The target is a Costars family protein.

Target sequence: MFSQAVHSLRVESEGDGERERERARKGMTMNVEEEVGRLKEEMQRLGQLQPDGSYKVKFGVLFNDDRCANIFEALVGTLRAAKRRKVVKYEGELLLQGVHDNVEITLLPPAASTTD

Starting binder sequence: SAEVARTERLFPPIIAMHAQFARRLRRRYQRRREEERGSGNEAEIEREYQRKLARTLEDFREDLSLLERLLREAIRRAAQ

The predicted pose of the binder on its target:
Amino acid sequence: MFSQAVHSLRVESEGDGERERERARKGMTMNVEEEVGRLKEEMQRLGQLQPDGSYKVKFGVLFNDDRCANIFEALVGTLRAAKRRKVVKYEGELLLQGVHDNVEITLLPPAASTTD
Amino acid sequence: SAEVARTERLFPPIIAMHAQFARRLRRRYQRRREEERGSGNEAEIEREYQRKLARTLEDFREDLSLLERLLREAIRRAAQ
């Protein structure tokens, strides 16, 4: 009786811990939408705020940032996805470290309207 | 032509950049395997690594395809 109760309590505790670890692992495995959202946060940290509410940061600054390097598995893929979604803009089609370091990435300001 | 040569010179750095992405990913997951040795999570860690590697390789393929298109266009313009 006590052995079964102790086992049941351990299973609940281990289950919660496993769920917590699994949730943390899922948080570290971002889908594309989550990657784009995180990119916006990092561009706001690294970029320079503009009068129109946009942020500007050079590609080389994003590429060489230690935090971004640990967040984004392939930064250029994340930037391409963000451009396709019209979250950022930048000139050209390729972003190559060492070649395009001075290409300016613009985080576009959020859409500013609500209708109710 | 100069445009063709310039475009051809972009292949090595694209390969190097994506090799860097792959190396960083490998090293991150080597550390995770060591930190969680004996945890019972080894299979999940490997599956996560394989998913992220596949994403990285897809991004590499997209960049190569883009560069191949740019090279074809440069060759076409040089032939005019």
């Amino acid at each position: 009786m006590f052995s079964q109760a102790v086992h049941s309590l351990r299973v609940e505790s281990e289950g919660d811990g496993e769920r917590e670890r699994e949730r943390a692992r899922k948080g570290m495995t971002m889908n594309v939408e989550e990657e784009v959202g995180r990119l916006k946060e990092e561009m706001q940290r690294l970029g320079q705020l503009q009068p129109d509410g946009s942020y500007k940061v050079k590609f080389g600054v994003l590429f060489n940032d230690d935090r971004c390097a640990n967040i984004f598995e392939a930064l250029v893929g994340t930037l391409r996805a963000a451009k396709r979604r019209k979250v950022v803009k930048y000139e050209g089609e390729l972003l190559l470290q060492g070649v395009h370091d001075n290409v300016e990435i613009t985080l576009l300001p959020p859409a500013a309207s609500t209708t109710d | 032509s100069a445009e063709v040569a310039r475009t051809e010179r972009l292949f090595p750095p694209i390969i190097a950049m994506h090799a860097q992405f792959a190396r960083r990913l490998r090293r991150r997951y080597q550390r995770r395997r060591e930190e969680e040795r004996g945890s019972g999570n080894e299979a999940e860690i490997e599956r996560e690594y394989q998913r992220k590697l596949a994403r990285t390789l897809e991004d590499f393929r997209e960049d190569l395809s883009l560069l191949e298109r740019l090279l074809r266009e440069a060759i076409r313009r040089a032939a005019q």

Every structure and binding outcome described here is a computational prediction, not a measurement.

Is predicted binding to the target diminished when the starting binder carries R28L?

Result: Yes, sharply. On the binder's first helix, R28 forms a salt bridge with target E73 and lies against target N70, hydrogen bonding to its backbone. Leucine can make neither polar interaction, and the variant cannot be placed reliably on the target. A hydrocarbon side chain probably suits this polar patch poorly. The starting design remains the current lead.

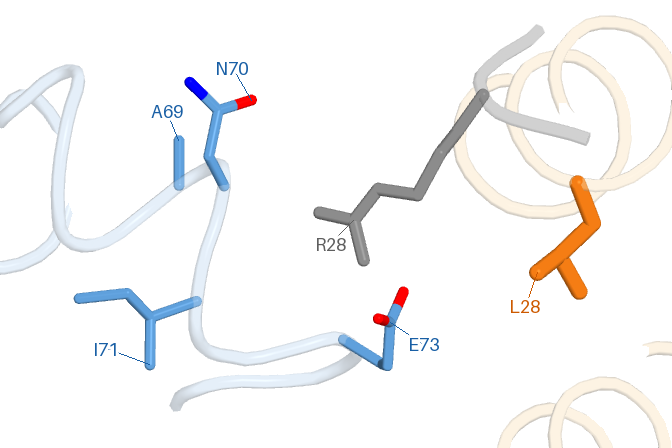
R28L, laid onto the earlier pose, with the old side chain gray, the new one orange and target A69, N70, I71 and E73 blue. In every panel, a dashed line is a polar contact in that particular model; the text goes by what most predictions agree on, which may be fewer bonds.

Should we prioritize Q20F/R28L when choosing which binders to make?

Result: No; predicted binding falls steeply. Binder Q20 rests against target F63, so a phenylalanine could in principle pair ring with ring. But the variant has no dependable binding position, and all we can say of Q20F is that it fails to rescue R28L.

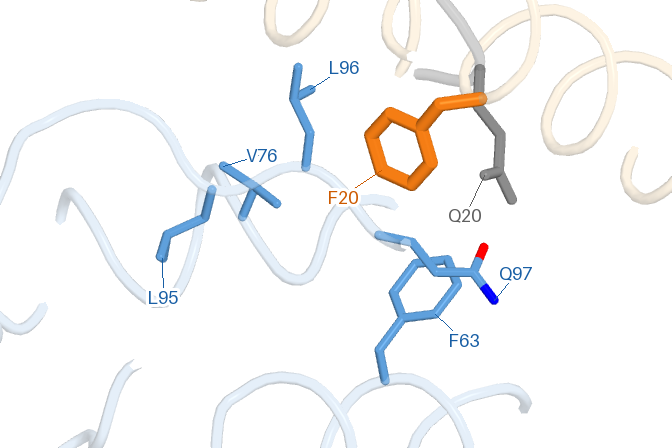
Q20F beside target F63, V76, L96 and Q97.

In what direction, if any, would M17V/L66Y/L70I move predicted binding?

Result: Far downward. Binder M17 reaches target F63, V76, L96 and Q97. On the second helix, binder L66 meets target E93 and L94, and binder L70 also meets L94. Valine shortens the reach, tyrosine adds bulk and isoleucine branches closer to the backbone. Any of these might spoil the fit, but no trustworthy complex emerges, and we cannot divide the blame.

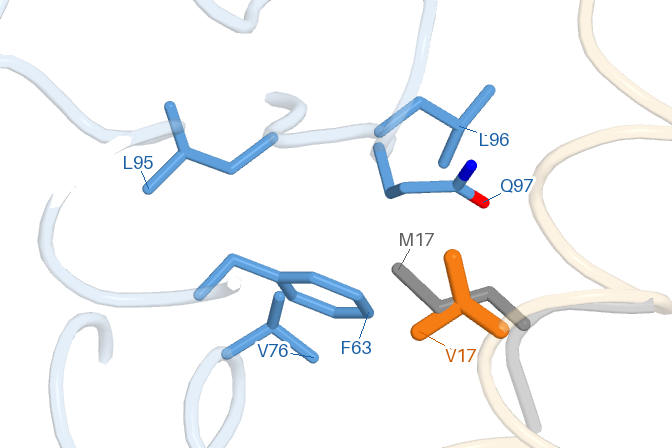
M17V, laid onto the earlier pose, near target F63, V76, L96 and Q97.

Is modelled binding diminished in the F21R variant?

Result: Yes, greatly. Binder F21, on the first helix, sits against target F63, A74 and V76, all nonpolar. With arginine there, the binder's placement becomes uncertain. The likely cost is that of pushing a charge against a hydrophobic surface.

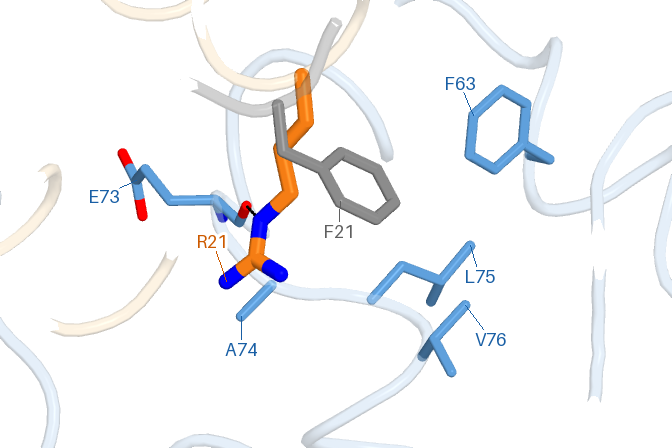
F21R among target F63, E73, A74 and V76.

Does S65Q deserve priority among the binders to make?

Result: Not particularly; predicted binding is about the same. Neither serine nor glutamine at this second-helix position keeps contact with the target. Elsewhere, binder R28 and Y29 pick up target M28, and R28 hydrogen bonds to the backbone of target A69, without evident benefit. We stay with the starting design.

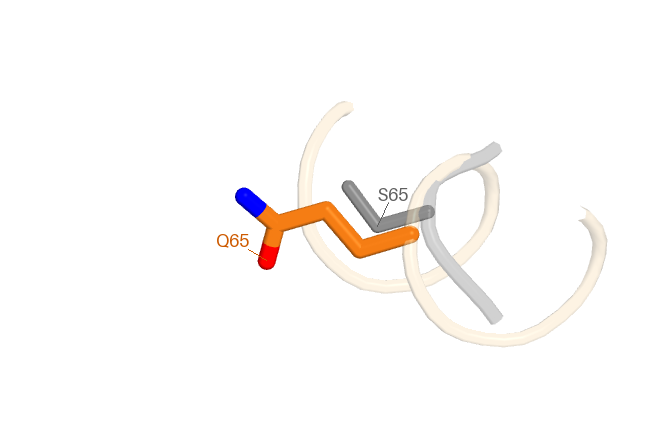
S65Q, with no target residue close enough to draw.

Which way, if at all, would I14L move predicted binding?

Result: Upward, by a wide margin. On the first helix, I14 touches target L94 and L96, whereas leucine touches only L96. The new contacts appear elsewhere: binder P13 with target V99, binder F60 with target V6, and binder L67 with target L94. Leucine has the same size as isoleucine but a different shape and a stronger preference for helices, so it may let both helices settle better against the target. The I14L variant becomes the current lead.

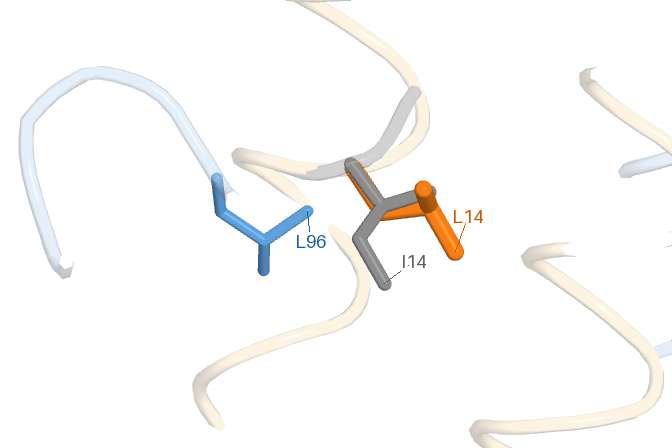
I14L beside target L96, with the old binder laid onto the new pose.

Is predicted binding diminished when A19S/F21R/L71V is added to the current lead?

Result: Yes, severely. Binder positions 19 and 71 have little or no target contact before or after. Binder R21 keeps target A74 and hydrogen bonds to the backbone of target E73, but gives up F63 and V76. Binder Q20 also loses target F63, binder D59 loses target G77, and binder K52 loses its salt bridge to E73. F21R is the natural suspect, given its earlier result alone, though the other changes may contribute.

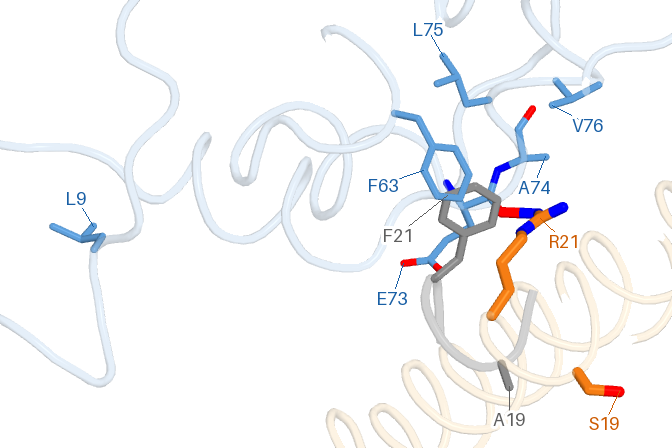
F21R and A19S with target L9, F63, E73, A74 and V76.

Should we put F60Y/L66I ahead of the current lead?

Result: Yes; predicted binding rises. Both changes lie on the second helix. Binder F60 contacts target A5, V6 and L9, while the more polar tyrosine holds no lasting contact. Binder I66 keeps the leucine's partners, target E93 and L94. The binder shifts, and its Q20 leaves target F63. These contacts do not explain the gain, and neither change is tested alone. Both join I14L in the current lead.

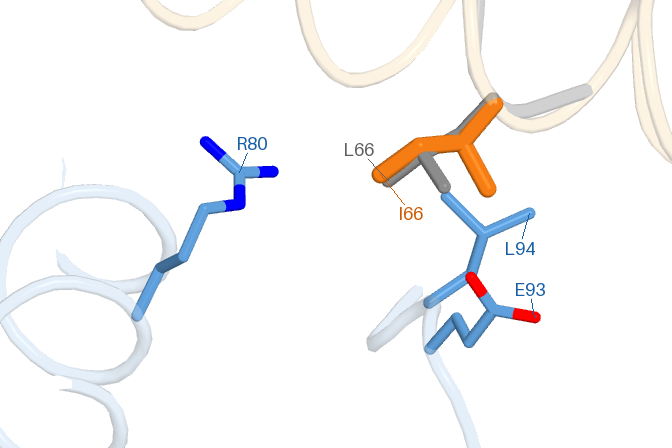
L66I near target R80, E93 and L94, with the old binder laid onto the new pose.

In what direction, if any, would T56I move computed binding?

Result: Neither; it stays about level. Binder T56, on the second helix, only grazes target E73 and A74. The larger, nonpolar isoleucine rests against E73, as binder F21 now does too. Added contact need not bring an advantage, and the current lead stands.

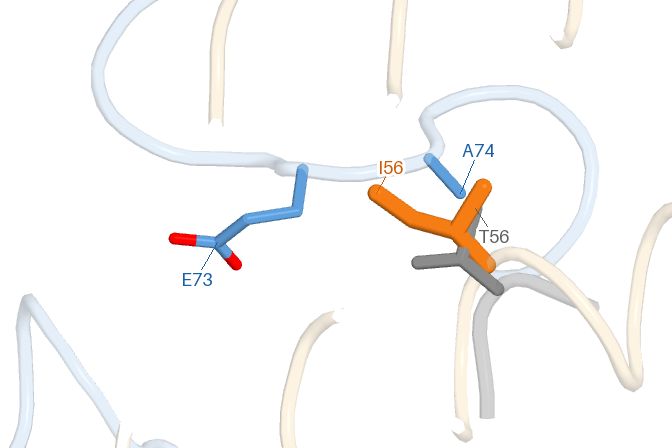
T56I next to target E73 and A74.

Is expected binding diminished in the M17W/E62Q variant?

Result: Yes, by a great deal. Where binder M17 spans target F63, V76, L96 and Q97, tryptophan retains only F63, suggesting that a rigid ring cannot follow the surface as flexible methionine does. Binder E62 forms salt bridges with target R80 and R84, while neutral glutamine manages just a hydrogen bond to R80. The binder also moves, and its D59 loses target G77. Either change, or both, could be responsible.

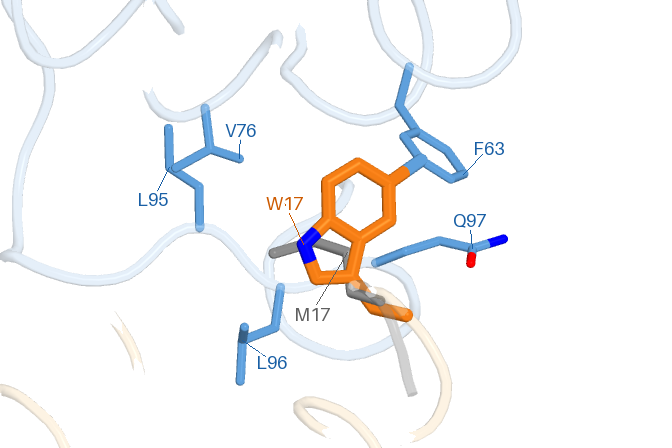
M17W with target F63, V76, L96 and Q97.

Is R51A/T56I/D59V worth prioritizing?

Result: Yes; predicted binding improves. Along the second helix, position 51 has no steady partner either way, and I56 leans on target E73. Binder V59 gives up the aspartate's salt bridge with target R80 but covers target A74 as well as G77, small residues that plausibly welcome a compact nonpolar neighbor. As the binder shifts, its Q20 regains target F63 and its I66 reaches R80, while its E62 loses packing against R80 and the salt bridge to target R84. T56I alone makes little difference, so the gain seems to need at least one of the other changes. All three enter the current lead.

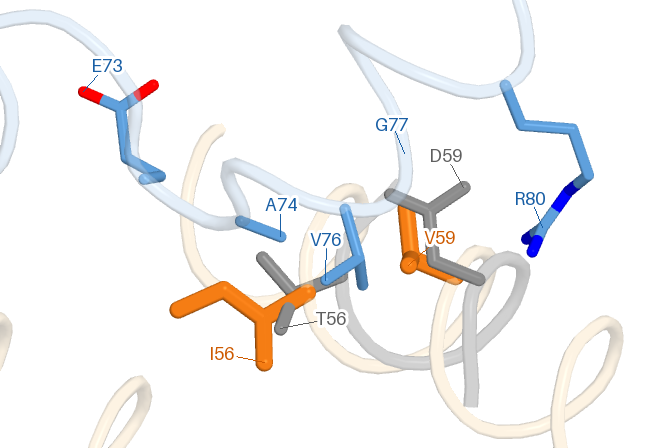
D59V and T56I facing target E73, A74, G77 and R80.

Would K52E move predicted binding up, down or not at all?

Result: Hardly at all. Binder K52, on the second helix, lies against target T29 and E73 and forms a salt bridge with the latter. Glutamate merely brushes both. Since even reversing the charge is tolerated, this bridge appears to contribute little. The current lead keeps K52.

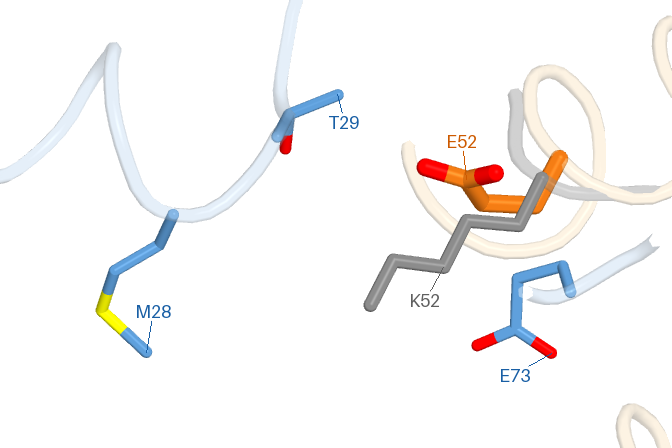
K52E near target M28, T29 and E73.

Does P13M diminish modelled binding?

Result: No, it is essentially undiminished. Binder P13, on the first helix, touches target V99, and methionine extends to target G98 as well. Replacing a helical proline often helps a protein fold, but here it brings no clear advantage and is not carried forward.

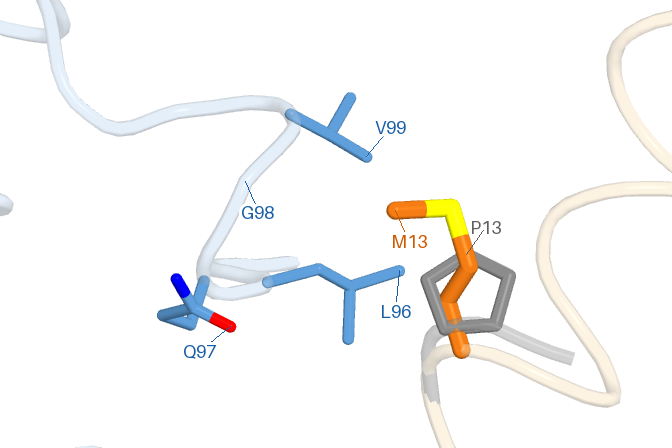
P13M alongside target L96, Q97, G98 and V99.

Should E48L move up our list of binders to make?

Result: There is no particular reason; predicted binding is much the same. Binder E48, on the second helix, has no steady target partner in the current lead. Leucine only skims target K26 through T29, and binder K52 gains a hydrogen bond to the backbone of target G27. Such glancing contact probably buries too little surface to matter, and the change is set aside.

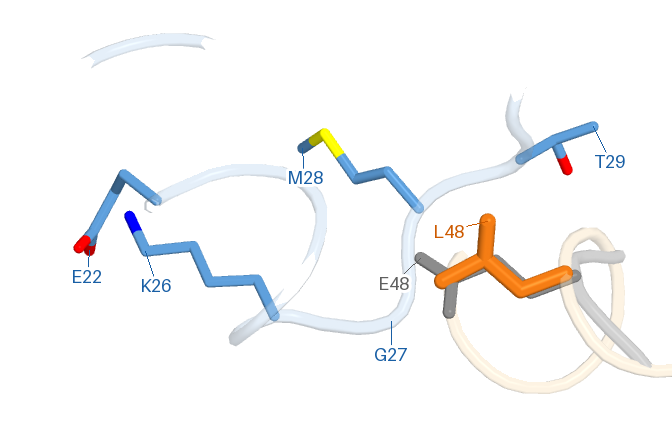
E48L near target K26, G27, M28 and T29.

In what direction, if any, would E48D/D63A move expected binding?

Result: It stays roughly put. Binder D48 meets target M28, while alanine at binder position 63 loses a salt bridge with target R80 and most of the contact with target L94. Its neighbors may compensate: the backbone of binder V59 hydrogen bonds to R80, and binder E62 lies against R80 and pairs with target R84. The current lead is retained.

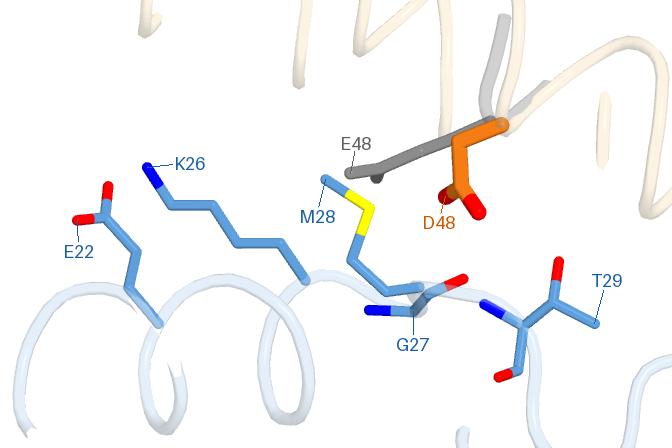
E48D with target K26, G27, M28 and T29.

Is predicted binding diminished in the V4I/R27E/Q30R variant?

Result: No, it holds about steady. None of these first-helix positions keeps contact with the target before or after, which probably explains why even the charge changes pass unnoticed. Binder R28 adds packing against target N70, but the current lead stays as it is.

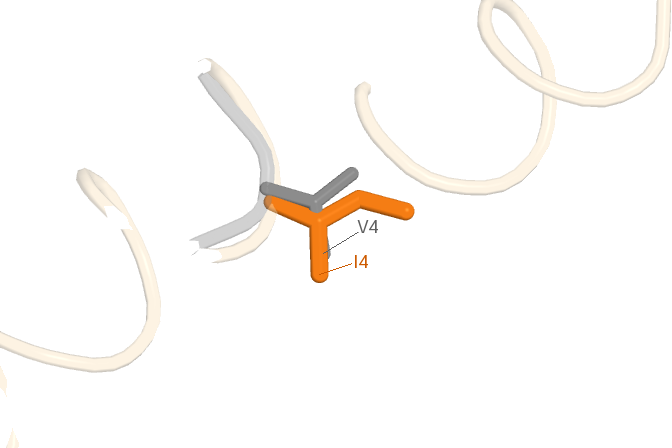
V4I, with the old binder laid onto the new pose and no target residue near enough to draw.

Should we favor R28K when choosing what to make?

Result: Not especially; computed binding is nearly unchanged. Lysine makes only faint contact with target N70 and E73, losing the arginine's hydrogen bond and salt bridge, while binder R24 gains a hydrogen bond to the backbone of target A69. Compare R28L: a polar, positive side chain may matter more than those exact bonds, although the current lead may also be more forgiving than the starting design. R28 stays.

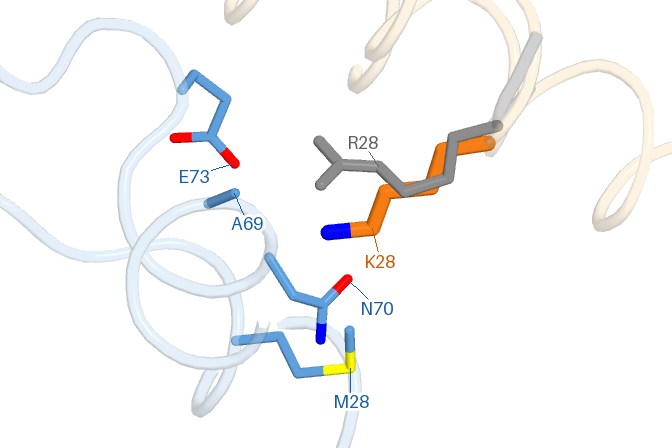
R28K beside target M28, A69, N70 and E73.

Which way, if either, would R32K/L67A shift predicted binding?

Result: Neither way to speak of. On the first helix, binder R32 has no steady contact, and lysine scarcely reaches target R25 and M28. On the second, trimming L67 to alanine removes most of its contact with target L94, and binder L10 also loses target V99. These contacts seem dispensable here, but the changes are not adopted.

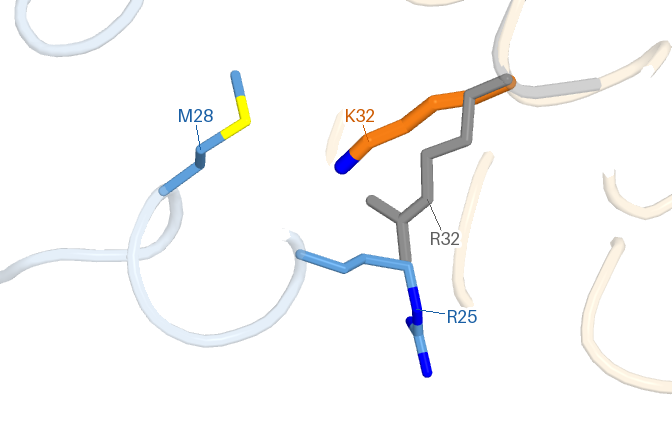
R32K near target R25 and M28, with the old binder laid onto the new pose.

Is modelled binding diminished in the F21S variant?

Result: No, it is about the same. Binder F21 lies against target F63 and A74, whereas serine just grazes target E73. The contacts do not explain why this loss is tolerated. The trouble with F21R may lie in adding a large charged group more than in removing the ring, though those variants come from earlier leads. F21 is kept.

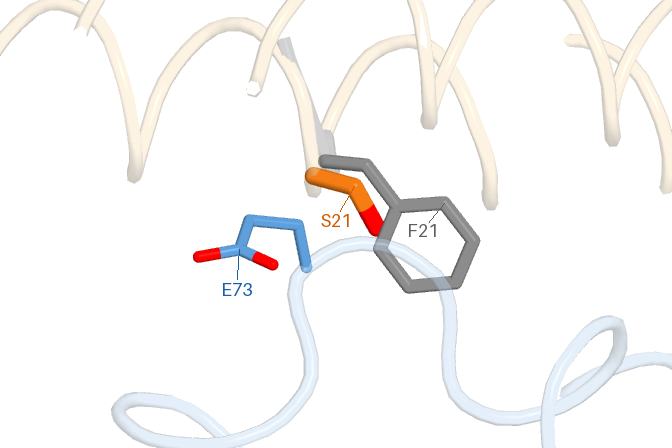
F21S near target E73, with the old binder laid onto the new pose.

The best design across these steps carries I14L/R51A/T56I/D59V/F60Y/L66I. It is predicted to bind far better than the starting design, and its interface is modelled with confidence.

Final binder sequence: SAEVARTERLFPPLIAMHAQFARRLRRRYQRRREEERGSGNEAEIEREYQAKLARILEVYREDLSILERLLREAIRRAAQ

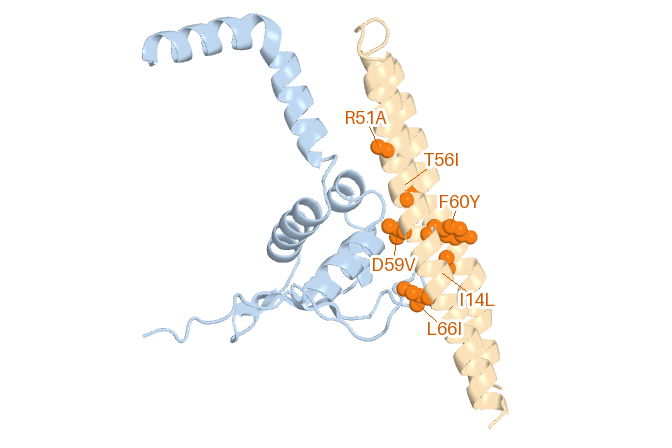
The whole final complex, with the target pale blue, the binder pale orange and the side chains that differ from the start as orange spheres.

What, then, does this target want from a binder? The predictions favor a closely fitted nonpolar center. On the binder's first helix, L10, L14 and M17 cover target L96, and M17 extends to target F63, V76 and Q97. Leucine at position 14 is the one change shown to help on its own, and methionine is the safest choice at 17. On the second helix, the favored design sets V59 against target A74 and G77, I56 against target E73, and I66 against target R80, E93 and L94. These residues, like binder A51 and Y60, earn their places only in combinations.

Around that center, the favored design matches charges: binder R28 and K52 with target E73, binder R55 with target E35, binder E62 and D63 with target R80, and binder R69 with target E93. The bridges from binder positions 28, 52 and 63 can each be lost at little predicted cost, while those from 55 and 69 are untested.

The predictions argue against leucine at binder position 28, where arginine or lysine serves, and against arginine at 21, where phenylalanine or a small neutral serine is accepted. With less certainty, because other changes come along, they also discourage valine or tryptophan in place of binder M17.